# Designing a minibinder against an actinomycete NIPSNAP protein

The target was a NIPSNAP protein from Actinomycetes, or possibly one domain of it.

Target sequence: MITCVVEYVIDPTKIDAFERFGRRWMELVDRHGGTHHGYFLPGEGASDKALALFSFPSLAAYEEYRALFGVHPDFVDADRIRDESGCVLRYERTFMRPLLPGDGVVKR

The binding site centred on a short target loop and the helices on either side, with strand residues at one edge. The binder was a helical miniprotein of 67 residues.

Starting binder: GITLSSEEAERVAAKVAEVAGLPPETAARELSRFILEVLGLPASDEELFEAAYRFARRALERYRRHQ

The two are predicted to dock like this:
Amino acid sequence: MITCVVEYVIDPTKIDAFERFGRRWMELVDRHGGTHHGYFLPGEGASDKALALFSFPSLAAYEEYRALFGVHPDFVDADRIRDESGCVLRYERTFMRPLLPGDGVVKR
Amino acid sequence: GITLSSEEAERVAAKVAEVAGLPPETAARELSRFILEVLGLPASDEELFEAAYRFARRALERYRRHQ
């Protein structure tokens, strides 16, 4: 299993659009072979930082998934939220090995 | 413009991955022909081909940006 960590710099005046963007992408990931762990929005401190975390079984599975991005109408529509609002100023993606609560629990 | 069903989009997405390593204009032309084939539309129609080509260029750019 591999986890993608997306670090966003957002326009704080566009937070409502960013929330709509995040809700759409959580659904898309879950429907298309991934598991989304959530979006984490500005709370206390910096007003312009956000995170998203989602996982796929492998990088190969993620690469199959991302081929849909500019093609599938639901993905095109989700991209439109970002592109038309300008809510995302920049982002960085890092693929990481997850260590989650309950990992390594022995099953009987 | 061009709109695909979910099933059509999966076929086209596989083609995007296949042709993405080709020179950009070659990839876009091949993808355009494939899109029209998937839709059952004639590639000889200049307006249809131009619409498919614009779609193909955007799809390939999105794929290459990893976003």
């Amino acid at each position: 299993m591999i986890t993608c960590v997306v670090e966003y710099v957002i326009d704080p005046t566009k937070i409502d659009a960013f929330e709509r963007f995040g809700r759409r992408w959580m659904e898309l990931v879950d429907r298309h072979g991934g598991t989304h762990h959530g979006y984490f929005l500005p709370g206390e401190g910096a007003s312009d930082k956000a995170l998203a975390l989602f996982s796929f079984p492998s990088l190969a599975a993620y690469e199959e998934y991302r081929a849909l991005f500019g093609v599938h109408p639901d993905f095109v529509d989700a991209d439109r939220i970002r592109d038309e609002s300008g809510c995302v100023l920049r982002y960085e993606r890092t693929f990481m090995r997850p260590l989650l609560p309950g990992d390594g629990v022995v099953k009987r | 413009g061009i709109t695909l069903s979910s099933e059509e989009a999966e076929r086209v997405a596989a083609k995007v991955a296949e042709v993405a390593g080709l020179p950009p204009e070659t990839a876009a032309r091949e993808l355009s022909r494939f899109i029209l084939e998937v839709l059952g539309l004639p590639a000889s129609d200049e307006e249809l081909f131009e619409a498919a080509y614009r779609f193909a260029r955007r799809a390939l750019e999105r794929y290459r940006r990893h976003q």

At the start, binder helix 1 lay against target A67, L68, V71 and H72, using S6, A9, V12 and A13. On binder helix 3, F55 met target V71, while R62 rested on target F69 and G70 and formed a salt bridge with D79. Binder Y63, H66 and Q67 together reached target R66, A67, Y91 and R93.

All structures and outcomes here were predicted computationally, and none was verified in the laboratory. Each trial made one mutation in the incumbent, the best design up to that point.

## 1. Y63->W

For the Y63->W variant, predicted binding to the target stayed about the same. The tyrosine, on binder helix 3, lay against target R66 and A67 and made a backbone hydrogen bond with R66. Tryptophan reproduced these contacts, so the larger ring seemed to fit without adding anything. The incumbent kept Y63.

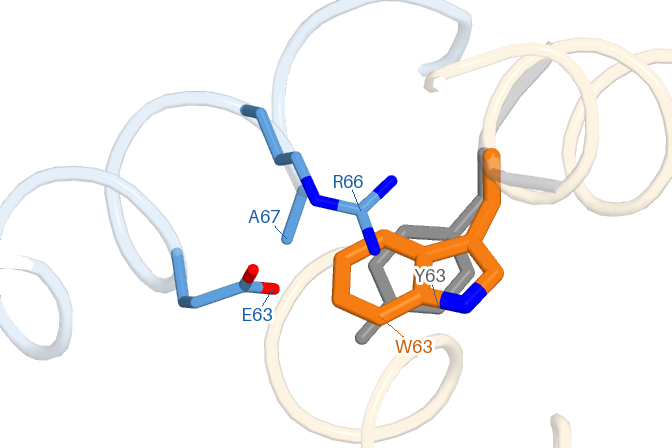
Y63->W near target E63, R66 and A67, with the old side chain in gray, the new one in orange and target residues in blue. These views use one predicted model apiece and draw its polar contacts as dashes; the text follows the consensus of the predictions, so the two can differ.

## 2. A17->R

A17->R was expected to come out ahead of the incumbent if tested. The alanine, on binder helix 1, had no stable contact with the target. Arginine reached target E64 and A67 and formed a salt bridge with E64. Its length and positive charge probably both suited this acidic edge of the site. The variant became the incumbent.

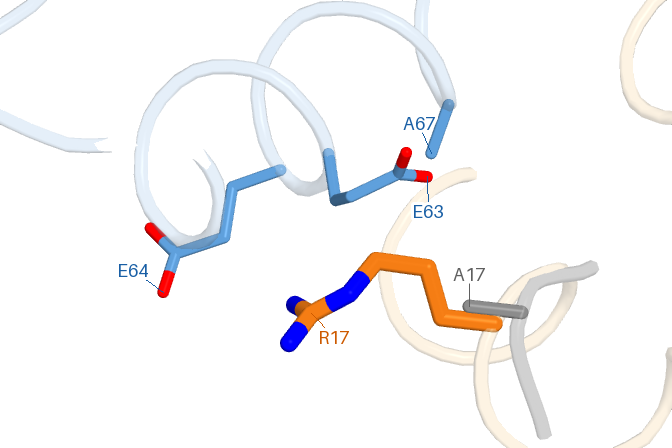
A17->R beside target E63, E64 and A67.

## 3. A9->E

According to the model, A9->E greatly lowered affinity. A9, on binder helix 1, sat against target V71 and H72. Glutamate still touched both, but binder S6 lost its hydrogen bond and packing with H72. New contacts from binder R58 to target G70 and V76, and from binder A59 to G70, did not compensate. The longer, charged side chain may have shifted the binder on the loop. A9 was retained.

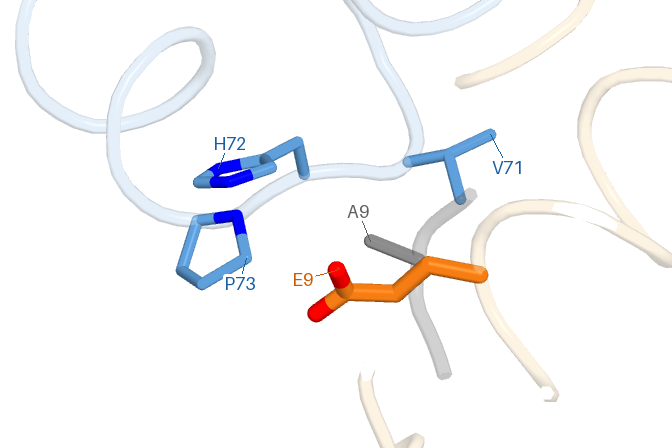
A9->E with target V71, H72 and P73.

## 4. Y63->K

Y63->K was flagged as probably binding far more loosely than the incumbent. Lysine preserved the backbone hydrogen bond with target R66 but lost the ring's packing against R66 and A67. A flexible chain is a poor substitute for a flat aromatic surface, and its positive charge may also have been unwelcome near the target arginine. The mutation was discarded.

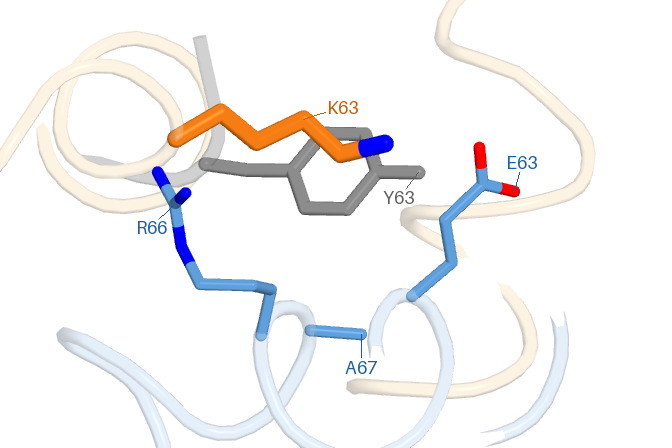
Y63->K alongside target E63, R66 and A67.

## 5. Y63->W

With Y63->W on the binder that now carried R17, predicted binding went up against the incumbent. Tryptophan again made the same contacts as tyrosine, covering target R66 and A67 and keeping the backbone hydrogen bond. These contacts did not explain why the outcome differed from trial 1. Binder R17 also touched target A67, so the two side chains may have worked together there. The new incumbent carried R17 and W63.

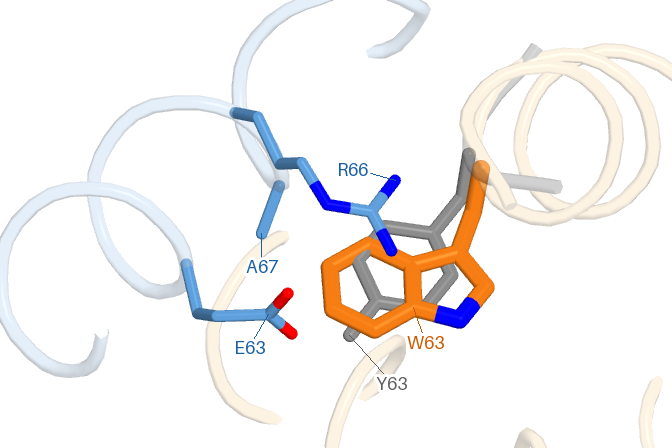
Y63->W next to target E63, R66 and A67.

## 6. A59->L

For the A59->L variant, modelled binding deteriorated sharply. A59, on binder helix 3, only grazed target G70 and V71. Leucine pressed against both, but binder F55 lost target V71, binder R62 lost target G70, and binder H66 lost the packing it had by then made with target Y62. The extra bulk probably wedged helix 3 away from its other partners. A59 stayed.

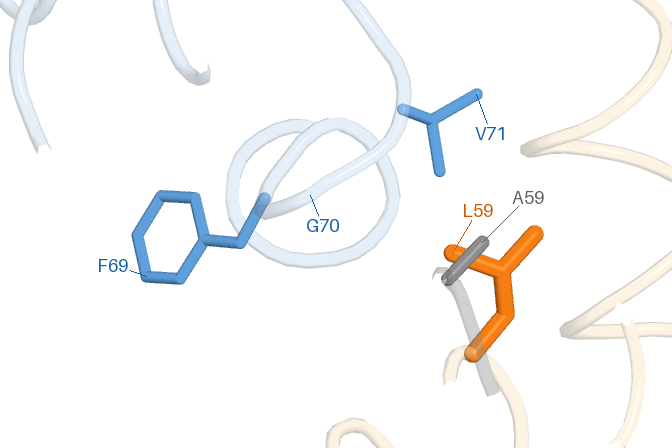
A59->L facing target F69, G70 and V71.

## 7. A9->Q

In a test, A9->Q would be expected to fall far behind the incumbent. Like glutamate, glutamine stayed on target V71 and H72 while binder S6 lost its hold on H72. Binder R58 again picked up target G70 and V76, and binder R62 gained packing on target D79, but binder H66 no longer packed against target Y62. Since a neutral side chain did much the same as an acidic one, size was a likelier cause than charge. The incumbent was unchanged.

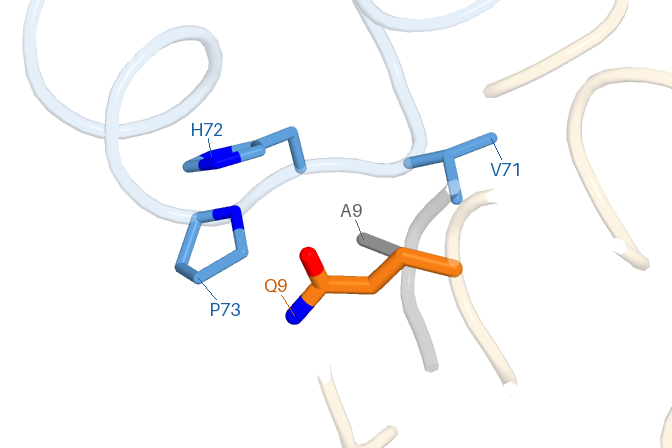
A9->Q near target V71, H72 and P73.

## 8. R17->E

Per the model, R17->E cost a great deal of affinity. In this incumbent, binder R17 lay along target E64 and A67, although its salt bridge was no longer evident. Glutamate kept only the contact with A67. Its negative charge was probably repelled by target E64 and the adjacent E63. R17 was kept.

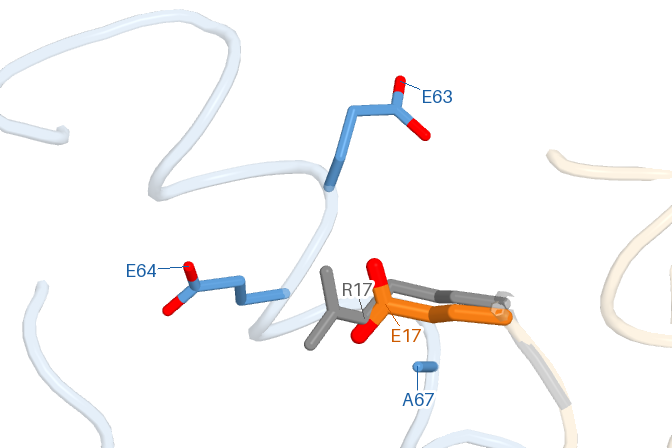
R17->E with target E63, E64 and A67.

## 9. V16->A

V16->A was predicted to bind more loosely than the incumbent. V16, on binder helix 1, made only a glancing contact with target V71, and alanine made no lasting contact at all. The valine may have filled space at the edge of the interface or supported the binder's own helix packing. It remained in place.

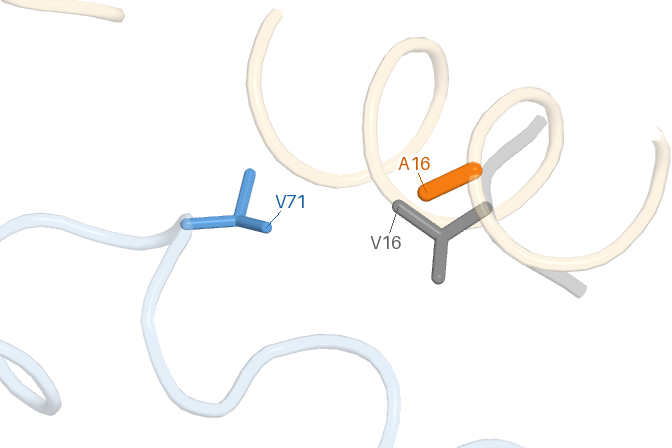
V16->A and target V71.

## 10. A59->P

A59->P on the binder brought computed binding down relative to the incumbent. Proline sat more fully against target G70 and V71 than alanine had, and binder R58 gained salt bridges to target D79 and D83 while approaching the like-charged R82. However, binder R17 came off target E64, binder R62 came off target G70, and binder H66 lost its backbone hydrogen bond with target R93. Proline lacks the backbone NH that a helix uses, so it may have distorted helix 3. It was not carried forward.

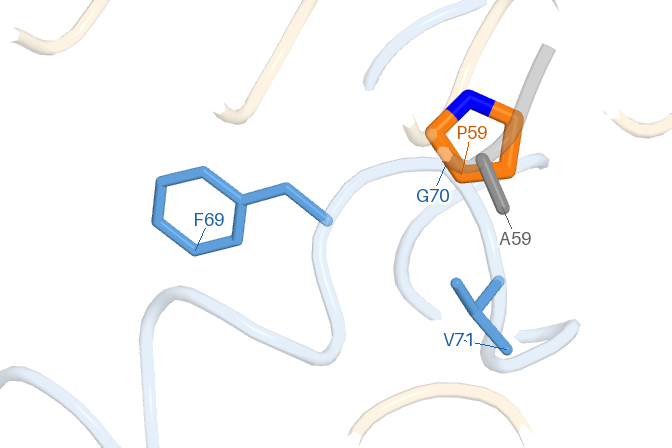
A59->P beside target F69, G70 and V71.

## 11. F55->Y

For the F55->Y variant, binding was predicted to weaken. F55, on binder helix 3, rested against target V71. Tyrosine kept that contact and added a hydrogen bond to the V71 backbone, so the contacts alone did not account for the loss. One possibility is that the bond failed to repay the cost of removing water from the hydroxyl. The incumbent kept F55.

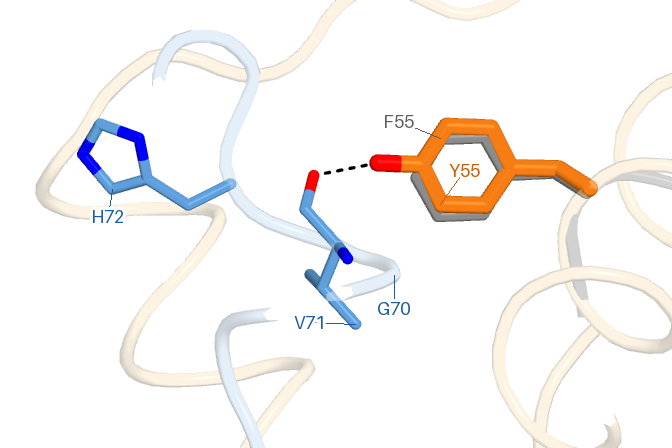
F55->Y alongside target G70, V71 and H72.

## 12. A13->L

If tested, A13->L would be expected to trail the incumbent by a wide margin. A13, on binder helix 1, fitted against target A67 and L68. The leucine variant could not be placed reliably on the target, so its contacts were unknown. The helices probably approached too closely here to admit so large a side chain. A13 was retained.

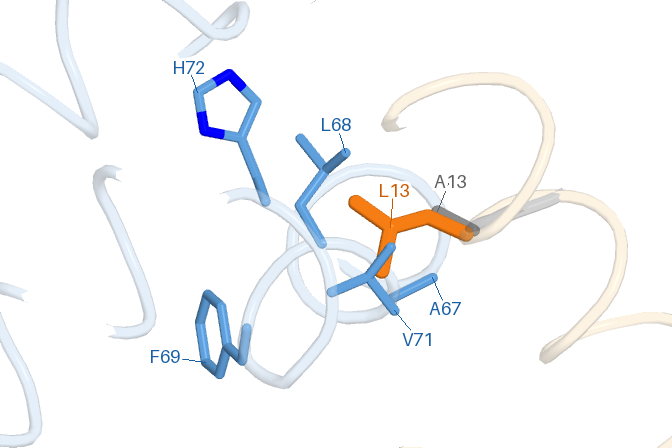
A13->L, overlaid on the earlier design's pose, with target A67, L68, F69, V71 and H72.

## 13. A59->G

The model indicated that A59->G lowered affinity severely. Glycine kept a faint contact with target G70 but no longer reached V71. Binder H66 lost its packing on target Y62, and binder R62 moved away from target R82. Removing the methyl group may have left a gap and made helix 3 more flexible. Taken with the leucine and proline results, this suggested a need for a small residue that favors a helix. Alanine stayed.

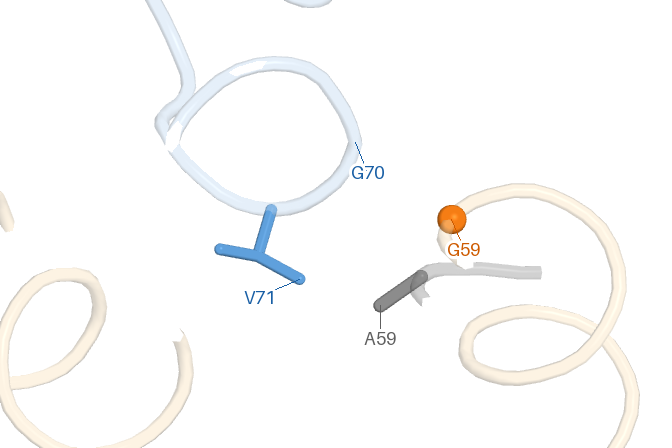
A59->G facing target G70 and V71.

## 14. R17->N

R17->N was flagged as a probably weaker binder than the incumbent. Where arginine had lain along target E64 and A67, the shorter asparagine merely brushed E63, E64 and A67. Binder H66 also lost its backbone hydrogen bond with target R93. The predicted penalty was smaller than with glutamate, consistent with losing reach and positive charge without adding repulsion. R17 remained.

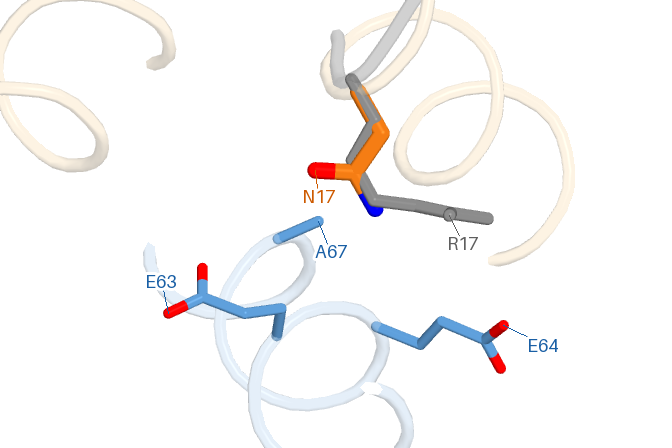
R17->N near target E63, E64 and A67.

## 15. H66->D

H66->D on the binder raised predicted binding above that of the incumbent. H66, at the end of helix 3, had hydrogen-bonded to target Y62 and touched Y62, R66 and R93. Aspartate gave up Y62 and formed a hydrogen bond with target Y91, keeping contact with both arginines and the backbone hydrogen bond with R93. The salt bridge from binder R17 to target E64 also returned. A negative charge probably suited this basic patch, although D66 itself showed no salt bridge. The variant became the incumbent.

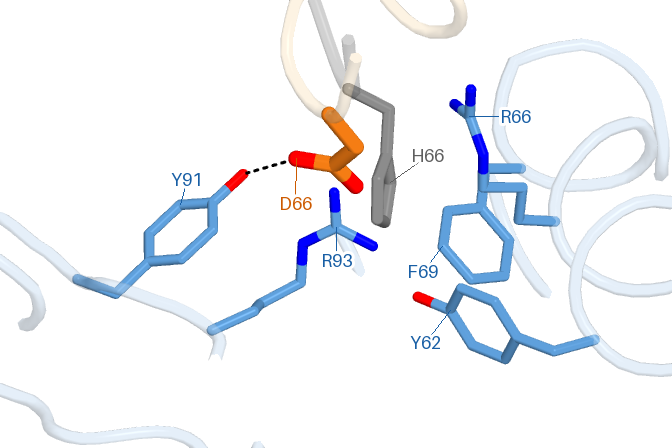
H66->D among target Y62, R66, F69, Y91 and R93.

## 16. L4->A

For the L4->A variant, predicted binding fell steeply. L4, in the loop before binder helix 1, had only light contact with target V71 and P73, yet without it the model found no dependable placement for the binder. Such light contact hardly explained the loss. The leucine may instead have held the start of helix 1 against the binder's core. The mutation was dropped.

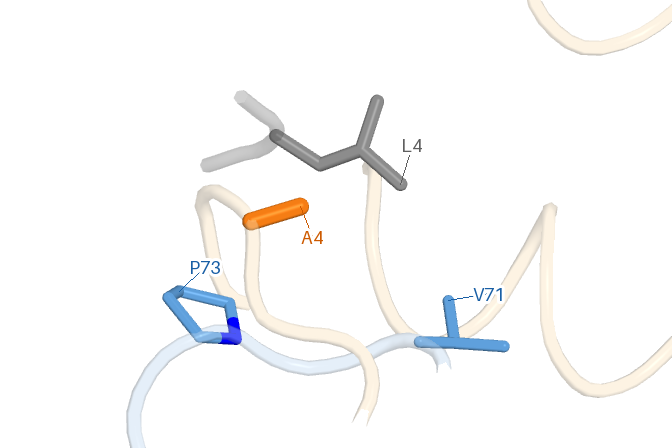
L4->A, superimposed on the earlier design's pose, with target V71 and P73.

## The final design

The best design overall came from trial 15 and carried A17->R, Y63->W and H66->D. It was predicted to bind far better than the starting design, and its interface was modelled with confidence.

Final binder: GITLSSEEAERVAAKVREVAGLPPETAARELSRFILEVLGLPASDEELFEAAYRFARRALERWRRDQ

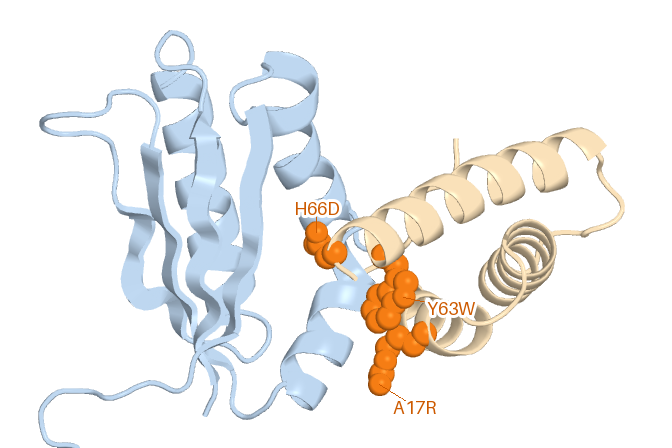
The whole final complex, with the target in pale blue, the binder in pale orange and side chains that differ from the start as orange spheres.

## What this target wants from a binder

The predictions favored a close fit around the target's G70, V71 and H72 loop and the helix before it. Binder S6, A9, V12, A13, F55 and R62 carried this part of the interface, although S6, V12 and R62 were never varied. Alanine beat every replacement tried at binder positions 9, 13 and 59, and phenylalanine beat tyrosine at 55.

Around that centre, the predictions favored a long, positive side chain at binder position 17 facing target E64, and an aspartate at 66 beside target R66, Y91 and R93. Binder position 63 did best with an aromatic ring over target R66 and A67, with tryptophan ahead of tyrosine only once R17 was present.

The predictions argued against extra bulk at binder positions 9, 13 and 59, glycine or proline at 59, lysine at 63, and an acidic or short residue at 17. They also disfavored trimming the hydrophobic binder residues L4 and V16, however little these touched the target.